# Tuning an antibody Fv against a C-type lysozyme inhibitor domain

The target is a C-type lysozyme inhibitor domain-containing protein from Betaproteobacteria.

Target sequence: MKKTVLSLLAFALAACASVPEGMQKETPMNRVHYRCASGEQIEVRYFPLQGVAVLVREGRTLELQQQVSASGFWYSNGPTSLRGKGQQLTLEIGRMVPIQCEASDD

Starting Fv, with its heavy (H:) and light (L:) chains each numbered sequentially: VH: QVKLVESGGGVVQPGRSLRLSCEASGFTFRKYAMHWVRQAPGKGLEWVAVIWDGSSNKYYADSVKGRFTISRDNSKNTVFMQMDSLRAEDTAVYYCHRLYLGPTEVEDYWGQGTLVTVSS VL: DIQMTQSPSTLSASVGDRVTITCRASQFISNYLAWYQQKPGKAPKLLIYKASNLQSGVPSRFSGSGSETHFTLTISSLQPDDVATYYCQEYYDDPNTFGQGTKVEIK

A model of the two together, with the target as the first chain:
Amino acid sequence: MKKTVLSLLAFALAACASVPEGMQKETPMNRVHYRCASGEQIEVRYFPLQGVAVLVREGRTLELQQQVSASGFWYSNGPTSLRGKGQQLTLEIGRMVPIQCEASDD
Amino acid sequence: QVKLVESGGGVVQPGRSLRLSCEASGFTFRKYAMHWVRQAPGKGLEWVAVIWDGSSNKYYADSVKGRFTISRDNSKNTVFMQMDSLRAEDTAVYYCHRLYLGPTEVEDYWGQGTLVTVSS
Amino acid sequence: DIQMTQSPSTLSASVGDRVTITCRASQFISNYLAWYQQKPGKAPKLLIYKASNLQSGVPSRFSGSGSETHFTLTISSLQPDDVATYYCQEYYDDPNTFGQGTKVEIK
Repeated sequence: MKKTVLSLLAFALAACASVPEGMQKETPMNRVHYRCASGEQIEVRYFPLQGVAVLVREGRTLELQQQVSASGFWYSNGPTSLRGKGQQLTLEIGRMVPIQCEASDD
Repeated sequence: QVKLVESGGGVVQPGRSLRLSCEASGFTFRKYAMHWVRQAPGKGLEWVAVIWDGSSNKYYADSVKGRFTISRDNSKNTVFMQMDSLRAEDTAVYYCHRLYLGPTEVEDYWGQGTLVTVSS
Repeated sequence: DIQMTQSPSTLSASVGDRVTITCRASQFISNYLAWYQQKPGKAPKLLIYKASNLQSGVPSRFSGSGSETHFTLTISSLQPDDVATYYCQEYYDDPNTFGQGTKVEIK
């Protein structure tokens, strides 16, 4: 949990110069864990207002941009894509066989 | 707040054309597909068309293929539908619709509709 | 294209009755099924998505069930405010097809 440390740090940094009201609102972030058919578990952090998804895989992060899709979702940086509808996710990496994933409760 | 406002409806004779517009606000328009859905008087909802991005991903119901063209102008936050060779059965309220089933959110927005009447 | 068939076309029931509406898809659509409520002169409103998930702000007397090709919308205790036409919609593929609608009335 980063909240306590971030709160103290934010006030300490801003307290050296008064923090303007309404500034530094946390960006809404939604974390989803997925279990994939490959046996792998991955985490995706969605930032709906920014149109960004962050794929967390093997201790690395990869930022993906929202793309236009009909009623489902699609995030991509070119070589890597996340596509799906609701709880279902297809992970595509280059020309590899797409990996099917489903949201899990952890 | 998300708002969708349709315009361009009216009364026309069969064989004529109309152009509908839907102006959007309250979201990053270029990031979402936009749909047209129509409803003939006293009838059910009929999906008509969708445009994904720019202009390359466009899909139509069989009933309007070859006659209707969906397009968008992301700089004006507007989706259009050019309706050519109109028929009496095209008489309907036309809705602009955005349905988004995101990984963590569901968004359903409709405009108020614009009436198109095709009659001799 | 996928065809969506609702039944019944019209339903009359008393206040407090349990009401069930069915929707059948011509082919497999998993659970990618939405239910909409439409009152006269208004745009439709989403009630349920993914077959069984209640949209925010929708009364708990509404529920959905089903998967694959057979789906139901249930109103556990019909209220006067529920008089409307109800539509199912598949969003498994493009185009996203609506059912023909079910008009619910109070007798």

Every structure here is computed, and every verdict on binding comes from a prediction about the interface, not a measurement.

## Loops on the light and heavy chains

Round 1 tries L:Y32H/L:D94V, which underperforms the starting design in silico. The pair puts a smaller ring in CDR-L1 and swaps a charge for a hydrophobic branch in CDR-L3. Neither design docks in a trustworthy way, so contacts cannot explain the drop. The start remains the parent, the best design so far and the base for the next mutation.

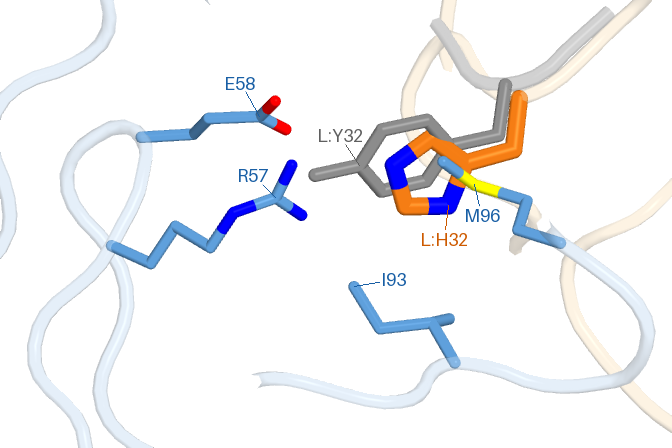
L:Y32H near target Arg57, Glu58, Ile93 and Met96, with the old binder overlaid on the new pose, the old side chain gray, the new one orange and target residues blue. Throughout, dashed lines are the polar contacts of just the one model drawn; a bond that most other predictions lack is treated as absent in the text.

In round 2, the predicted effect of H:R30F/H:L101T is negative. CDR-H1 trades a positive charge for an aromatic ring, while CDR-H3 gets a smaller, more polar residue. The binding mode is still unresolved, so neither mutation can be singled out, and both are dropped.

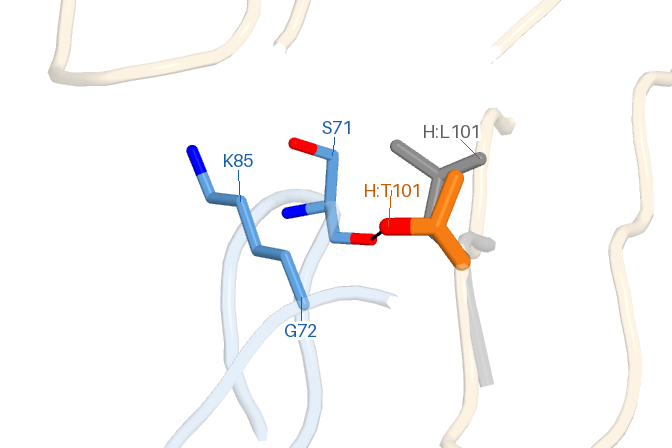
H:L101T near target Ser71, Gly72 and Lys85, with the old binder overlaid on the new pose.

Round 3, H:R30F/H:D53S, also gives a poorer predicted binder and is set aside. This time the partner mutation removes a negative charge from CDR-H2, again without yielding a reliable pose. H:Phe30 appears in both losing heavy-chain pairs, but is never tested alone.

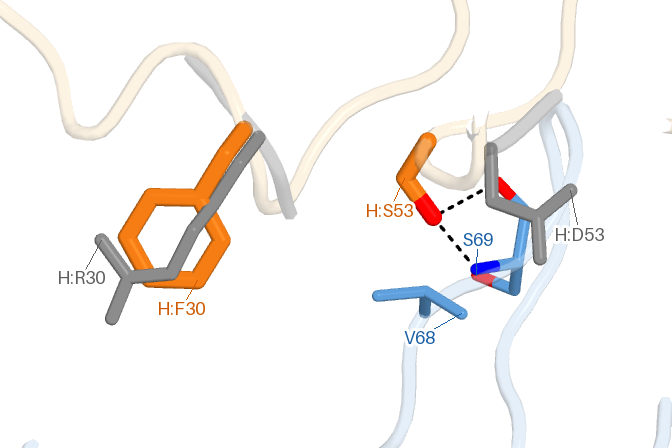
H:R30F/H:D53S near target Val68 and Ser69, with the old binder overlaid on the new pose.

## CDR-H1, CDR-L3 and CDR-H2

H:K31F, in round 4, is expected to enhance affinity. Where H:Lys31 gave no dependable placement, H:Phe31 in CDR-H1 rests against target Gln50, Gly51 and Gln66, and its backbone hydrogen-bonds to Gln66. Glycine has no side chain, so a flat ring can plausibly lie close to it and to the neighbouring glutamines. This design becomes the parent.

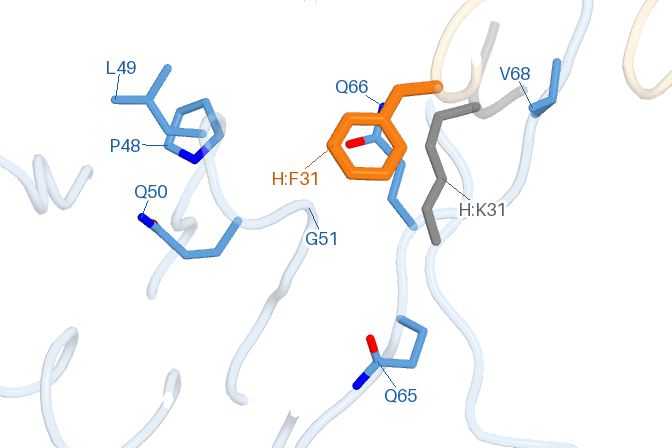
H:K31F beside the target's Pro48 to Gly51 stretch and its Gln65, Gln66 and Val68.

Round 5 makes L:D93S, and the predicted effect is neutral. Neither aspartate nor serine holds a lasting contact with the target from this CDR-L3 position, which may be why the charge seems dispensable. The parent keeps L:Asp93.

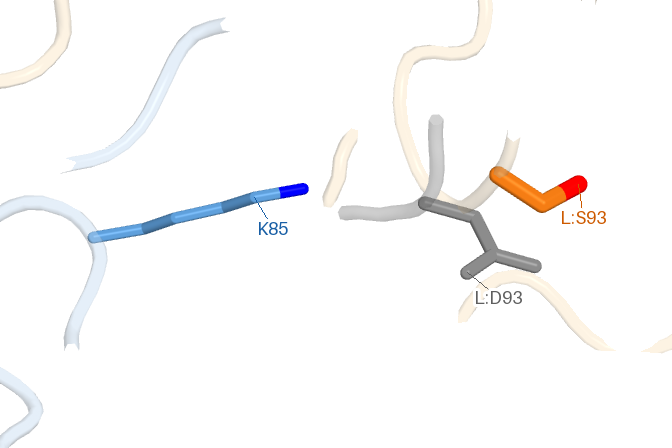
L:D93S with target Lys85.

In round 6, H:F31R/H:W52F performs about as well as the parent in silico. H:Arg31 still lies against target Gly51 and Gln66. It hydrogen-bonds to the backbone of Leu49 and Gln50, whereas H:Phe31 used its own backbone to bond to Gln66. In CDR-H2, H:Phe52 covers target Val68, Ser69 and Ala70 just as tryptophan did.

Arginine and phenylalanine both end in a flat group that lysine lacks, which may be what position 31 favors, although the paired mutations could be offsetting each other. Neither is kept.

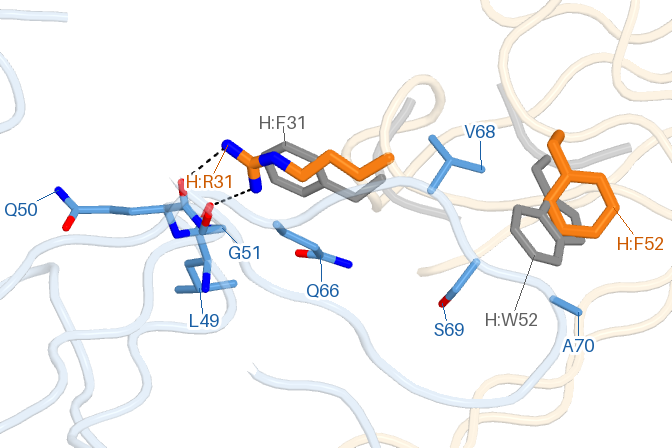
H:F31R/H:W52F among target Leu49, Gln50, Gly51, Gln66 and Val68 to Ala70.

Round 7 tests H:W52L alone, and it outperforms the parent in silico. Leucine meets the same target residues as tryptophan, Val68, Ser69 and Ala70, while H:His35 gains a hydrogen bond to the Ala70 backbone. A compact aliphatic side chain may let this loop of small residues settle closer than an aromatic ring does. H:Leu52 is carried forward.

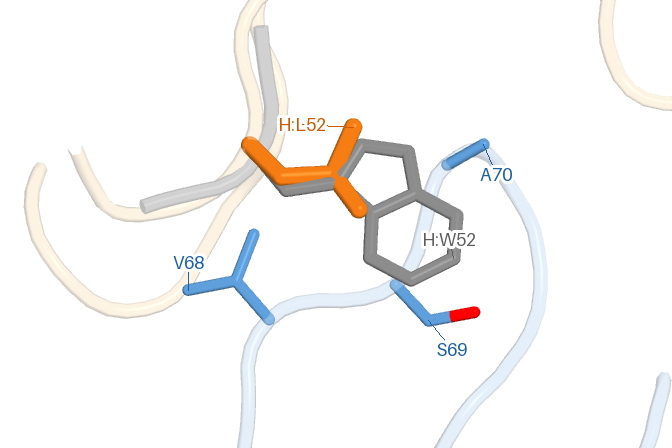
H:W52L against target Val68, Ser69 and Ala70.

## CDR-H3 and the neighbouring loops

H:G102K, in round 8, is expected to reduce affinity sharply. H:Gly102 in CDR-H3 only grazes target Phe73 and Gly86, yet with lysine there the complex no longer has a credible pose. There may be no room for a long, charged side chain, or the loop may need a backbone shape that glycine allows. The glycine stays.

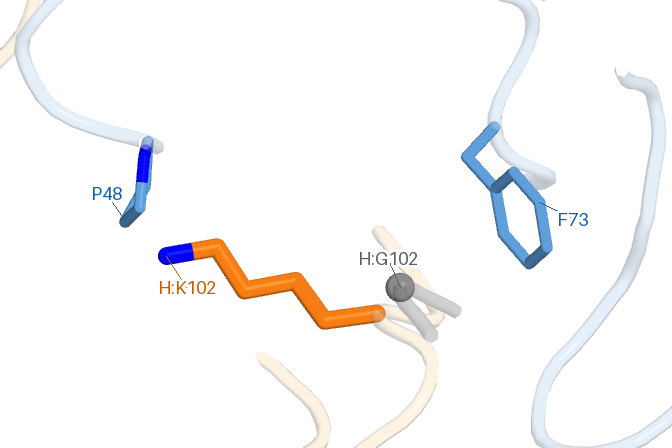
H:G102K with target Pro48 and Phe73.

Round 9 combines H:Y32F/L:P95K, and the predicted effect is positive. H:Phe32 brushes target Gln66 and Val68 as lightly as tyrosine did, and L:Lys95, like the proline before it, has no persistent target contact.

The gains appear elsewhere. H:Leu101 now packs against target Ser71, L:Asp94 against Ala70, and L:Lys50 forms a salt bridge with Glu102. Removing a hydroxyl or a rigid proline may let the loops adjust, but the credit cannot be divided. Both mutations join the parent.

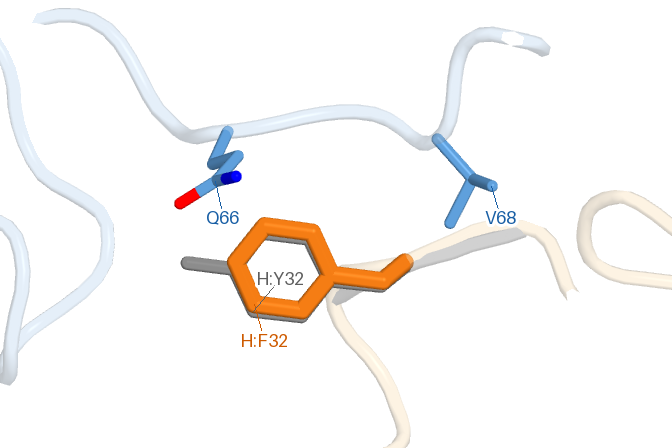
H:Y32F beside target Gln66 and Val68.

With L:Y92F in round 10, predicted binding is essentially unchanged. This CDR-L3 residue hydrogen-bonds to target Lys85 through its backbone, which phenylalanine does equally well. The hydroxyl appears to add little, and L:Tyr92 is retained.

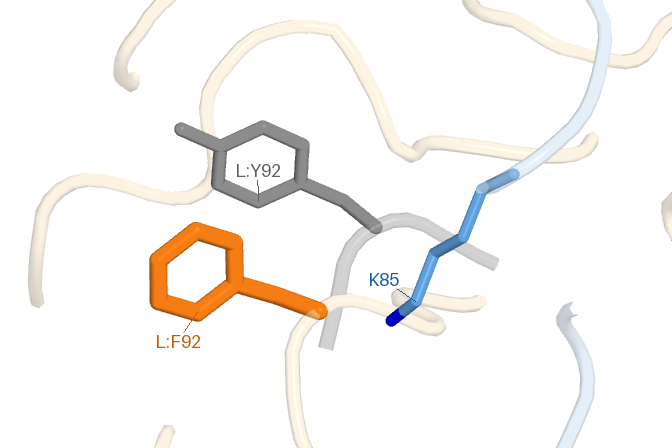
L:Y92F with target Lys85.

## Around the target's Gln66 to Ser71 stretch and Lys85

Round 11, H:H35E, produces a much poorer predicted binder. H:His35 in CDR-H1 hydrogen-bonds to the backbone of target Ala70, while glutamate finds no stable partner. The pose shifts, H:Leu52 loses Val68 and Ser69, and H:Asp53 loses Val68.

Histidine can donate a hydrogen bond to a backbone carbonyl and a charged glutamate cannot, which may explain why the surrounding contacts unravel. The mutation is discarded.

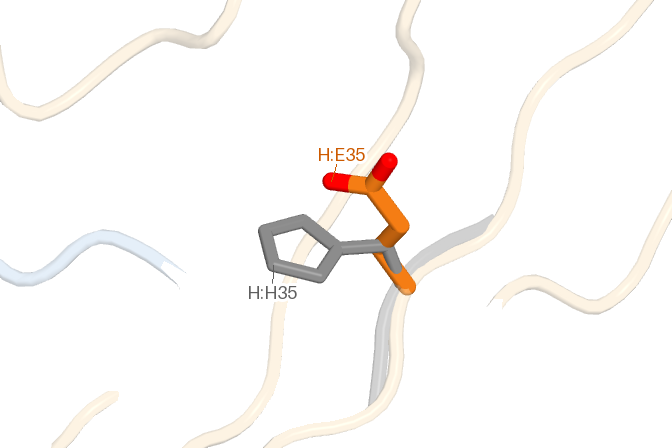
H:H35E, with the old binder overlaid on the new pose and no target residue near enough to draw.

In round 12, L:N96F yields a better predicted binder. L:Asn96 in CDR-L3 hardly reaches target Ser71, whereas phenylalanine packs against it, probably filling space the smaller amide left open. L:Tyr91 now also meets Ser71, and L:Lys50 hydrogen-bonds to the Lys85 backbone.

The gain comes despite losing the hydrogen bond from L:Tyr32 to target Gln88 and the salt bridge from L:Lys50 to Glu102. This is the new parent.

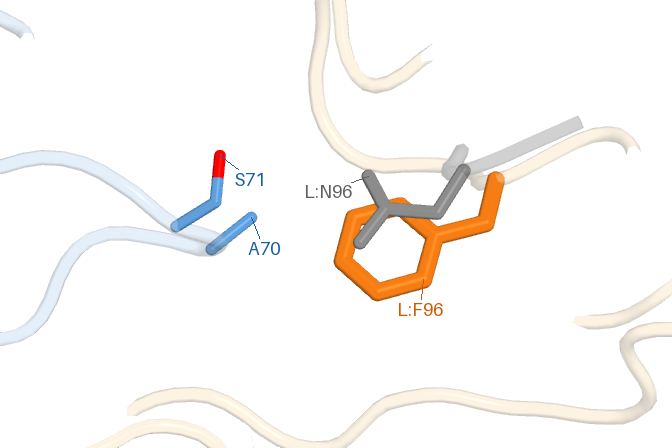
L:N96F next to target Ala70 and Ser71.

L:Y32S, in round 13, leaves expected affinity about where it was. The CDR-L1 tyrosine packs against target Lys85, and serine hydrogen-bonds to it instead. Lysine offers both a hydrocarbon stem and polar groups, so one kind of contact may stand in for the other. The parent keeps L:Tyr32.

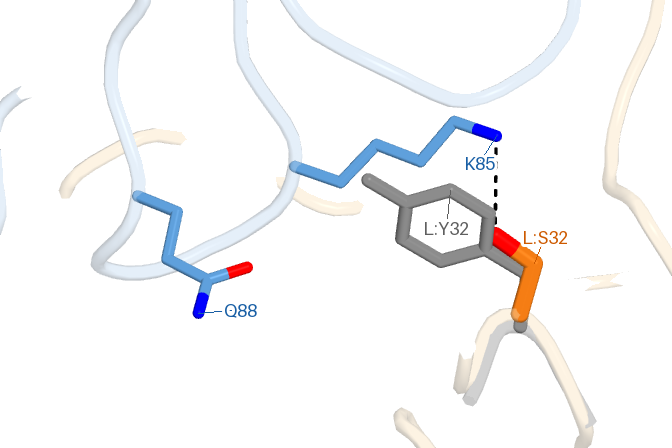
L:Y32S with target Lys85 and Gln88.

Round 14 introduces H:F32P, whose predicted effect is strongly negative. The faint contact of H:Phe32 with target Gln66 and Val68 disappears. H:Phe31 also loses Gln50 and Gly51, and H:His35 loses its bond to Ala70.

Proline restricts the backbone and removes the ring that tyrosine and phenylalanine share, so it probably distorts CDR-H1. A residue with little direct contact can still support the ones beside it, and H:Phe32 stays.

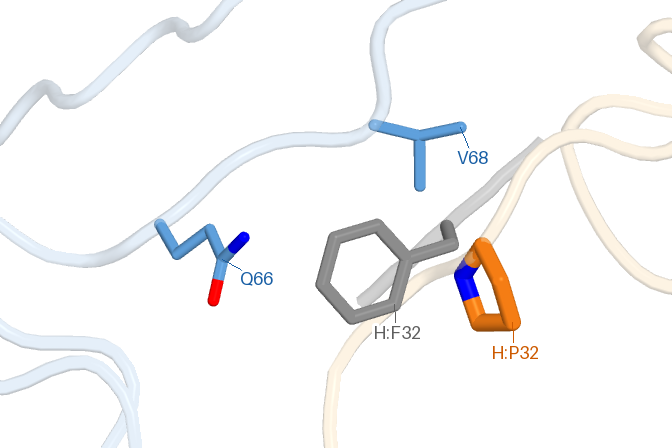
H:F32P beside target Gln66 and Val68.

In round 15, H:L99F is on a par with the parent in silico. H:Leu99 in CDR-H3 only skims target Ala70 and Ser71, and phenylalanine packs more fully on Ser71. However, the backbone-to-backbone hydrogen bond between H:Leu101 and target Gly86 is lost. The two effects may cancel, and the mutation is not adopted.

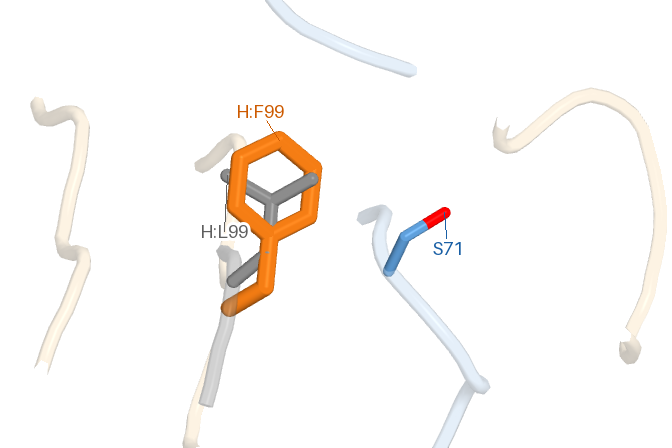
H:L99F with target Ser71.

## The interface as a whole

The best design is the one from round 12, carrying H:K31F/H:Y32F/H:W52L/L:P95K/L:N96F. It is a far better predicted binder than the start, and its interface is modelled with confidence.

Final sequence: VH: QVKLVESGGGVVQPGRSLRLSCEASGFTFRFFAMHWVRQAPGKGLEWVAVILDGSSNKYYADSVKGRFTISRDNSKNTVFMQMDSLRAEDTAVYYCHRLYLGPTEVEDYWGQGTLVTVSS VL: DIQMTQSPSTLSASVGDRVTITCRASQFISNYLAWYQQKPGKAPKLLIYKASNLQSGVPSRFSGSGSETHFTLTISSLQPDDVATYYCQEYYDDKFTFGQGTKVEIK

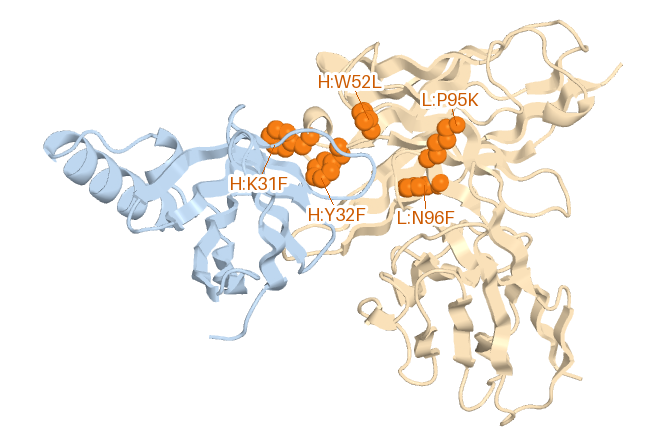
The final complex, with the target pale blue, the binder pale orange and side chains that differ from the start as orange spheres.

The predictions favor a close fit around the target's Val68 to Gly72 loop. That means a compact hydrophobic residue such as leucine at H:52, histidine at H:35 to bond with the Ala70 backbone, and phenylalanine at L:96 against Ser71. H:Ala33, H:Asp53, L:Tyr91 and L:Asp94 line the same loop. Beside it, target Gln50, Gly51 and Gln66 suit a flat group at H:31, with phenylalanine the best-supported choice.

CDR-H3 supplies another part of the modelled interface. H:Tyr100 and H:Pro103 pack on target Phe73, H:Thr104 hydrogen-bonds to Asn30, and H:Leu101 pairs backbones with Ser71 and Gly86. These side chains were not varied individually, so their preferences remain open.

Target Lys85 is held by L:Tyr32, L:Lys50 and the backbones of L:Tyr91 and L:Tyr92. The predictions are more forgiving here, accepting serine at L:32, phenylalanine at L:92 and serine at the nearby L:93.

Above all, they disfavor glutamate at H:35, proline in place of the ring at H:32, and a long, charged side chain in place of H:Gly102.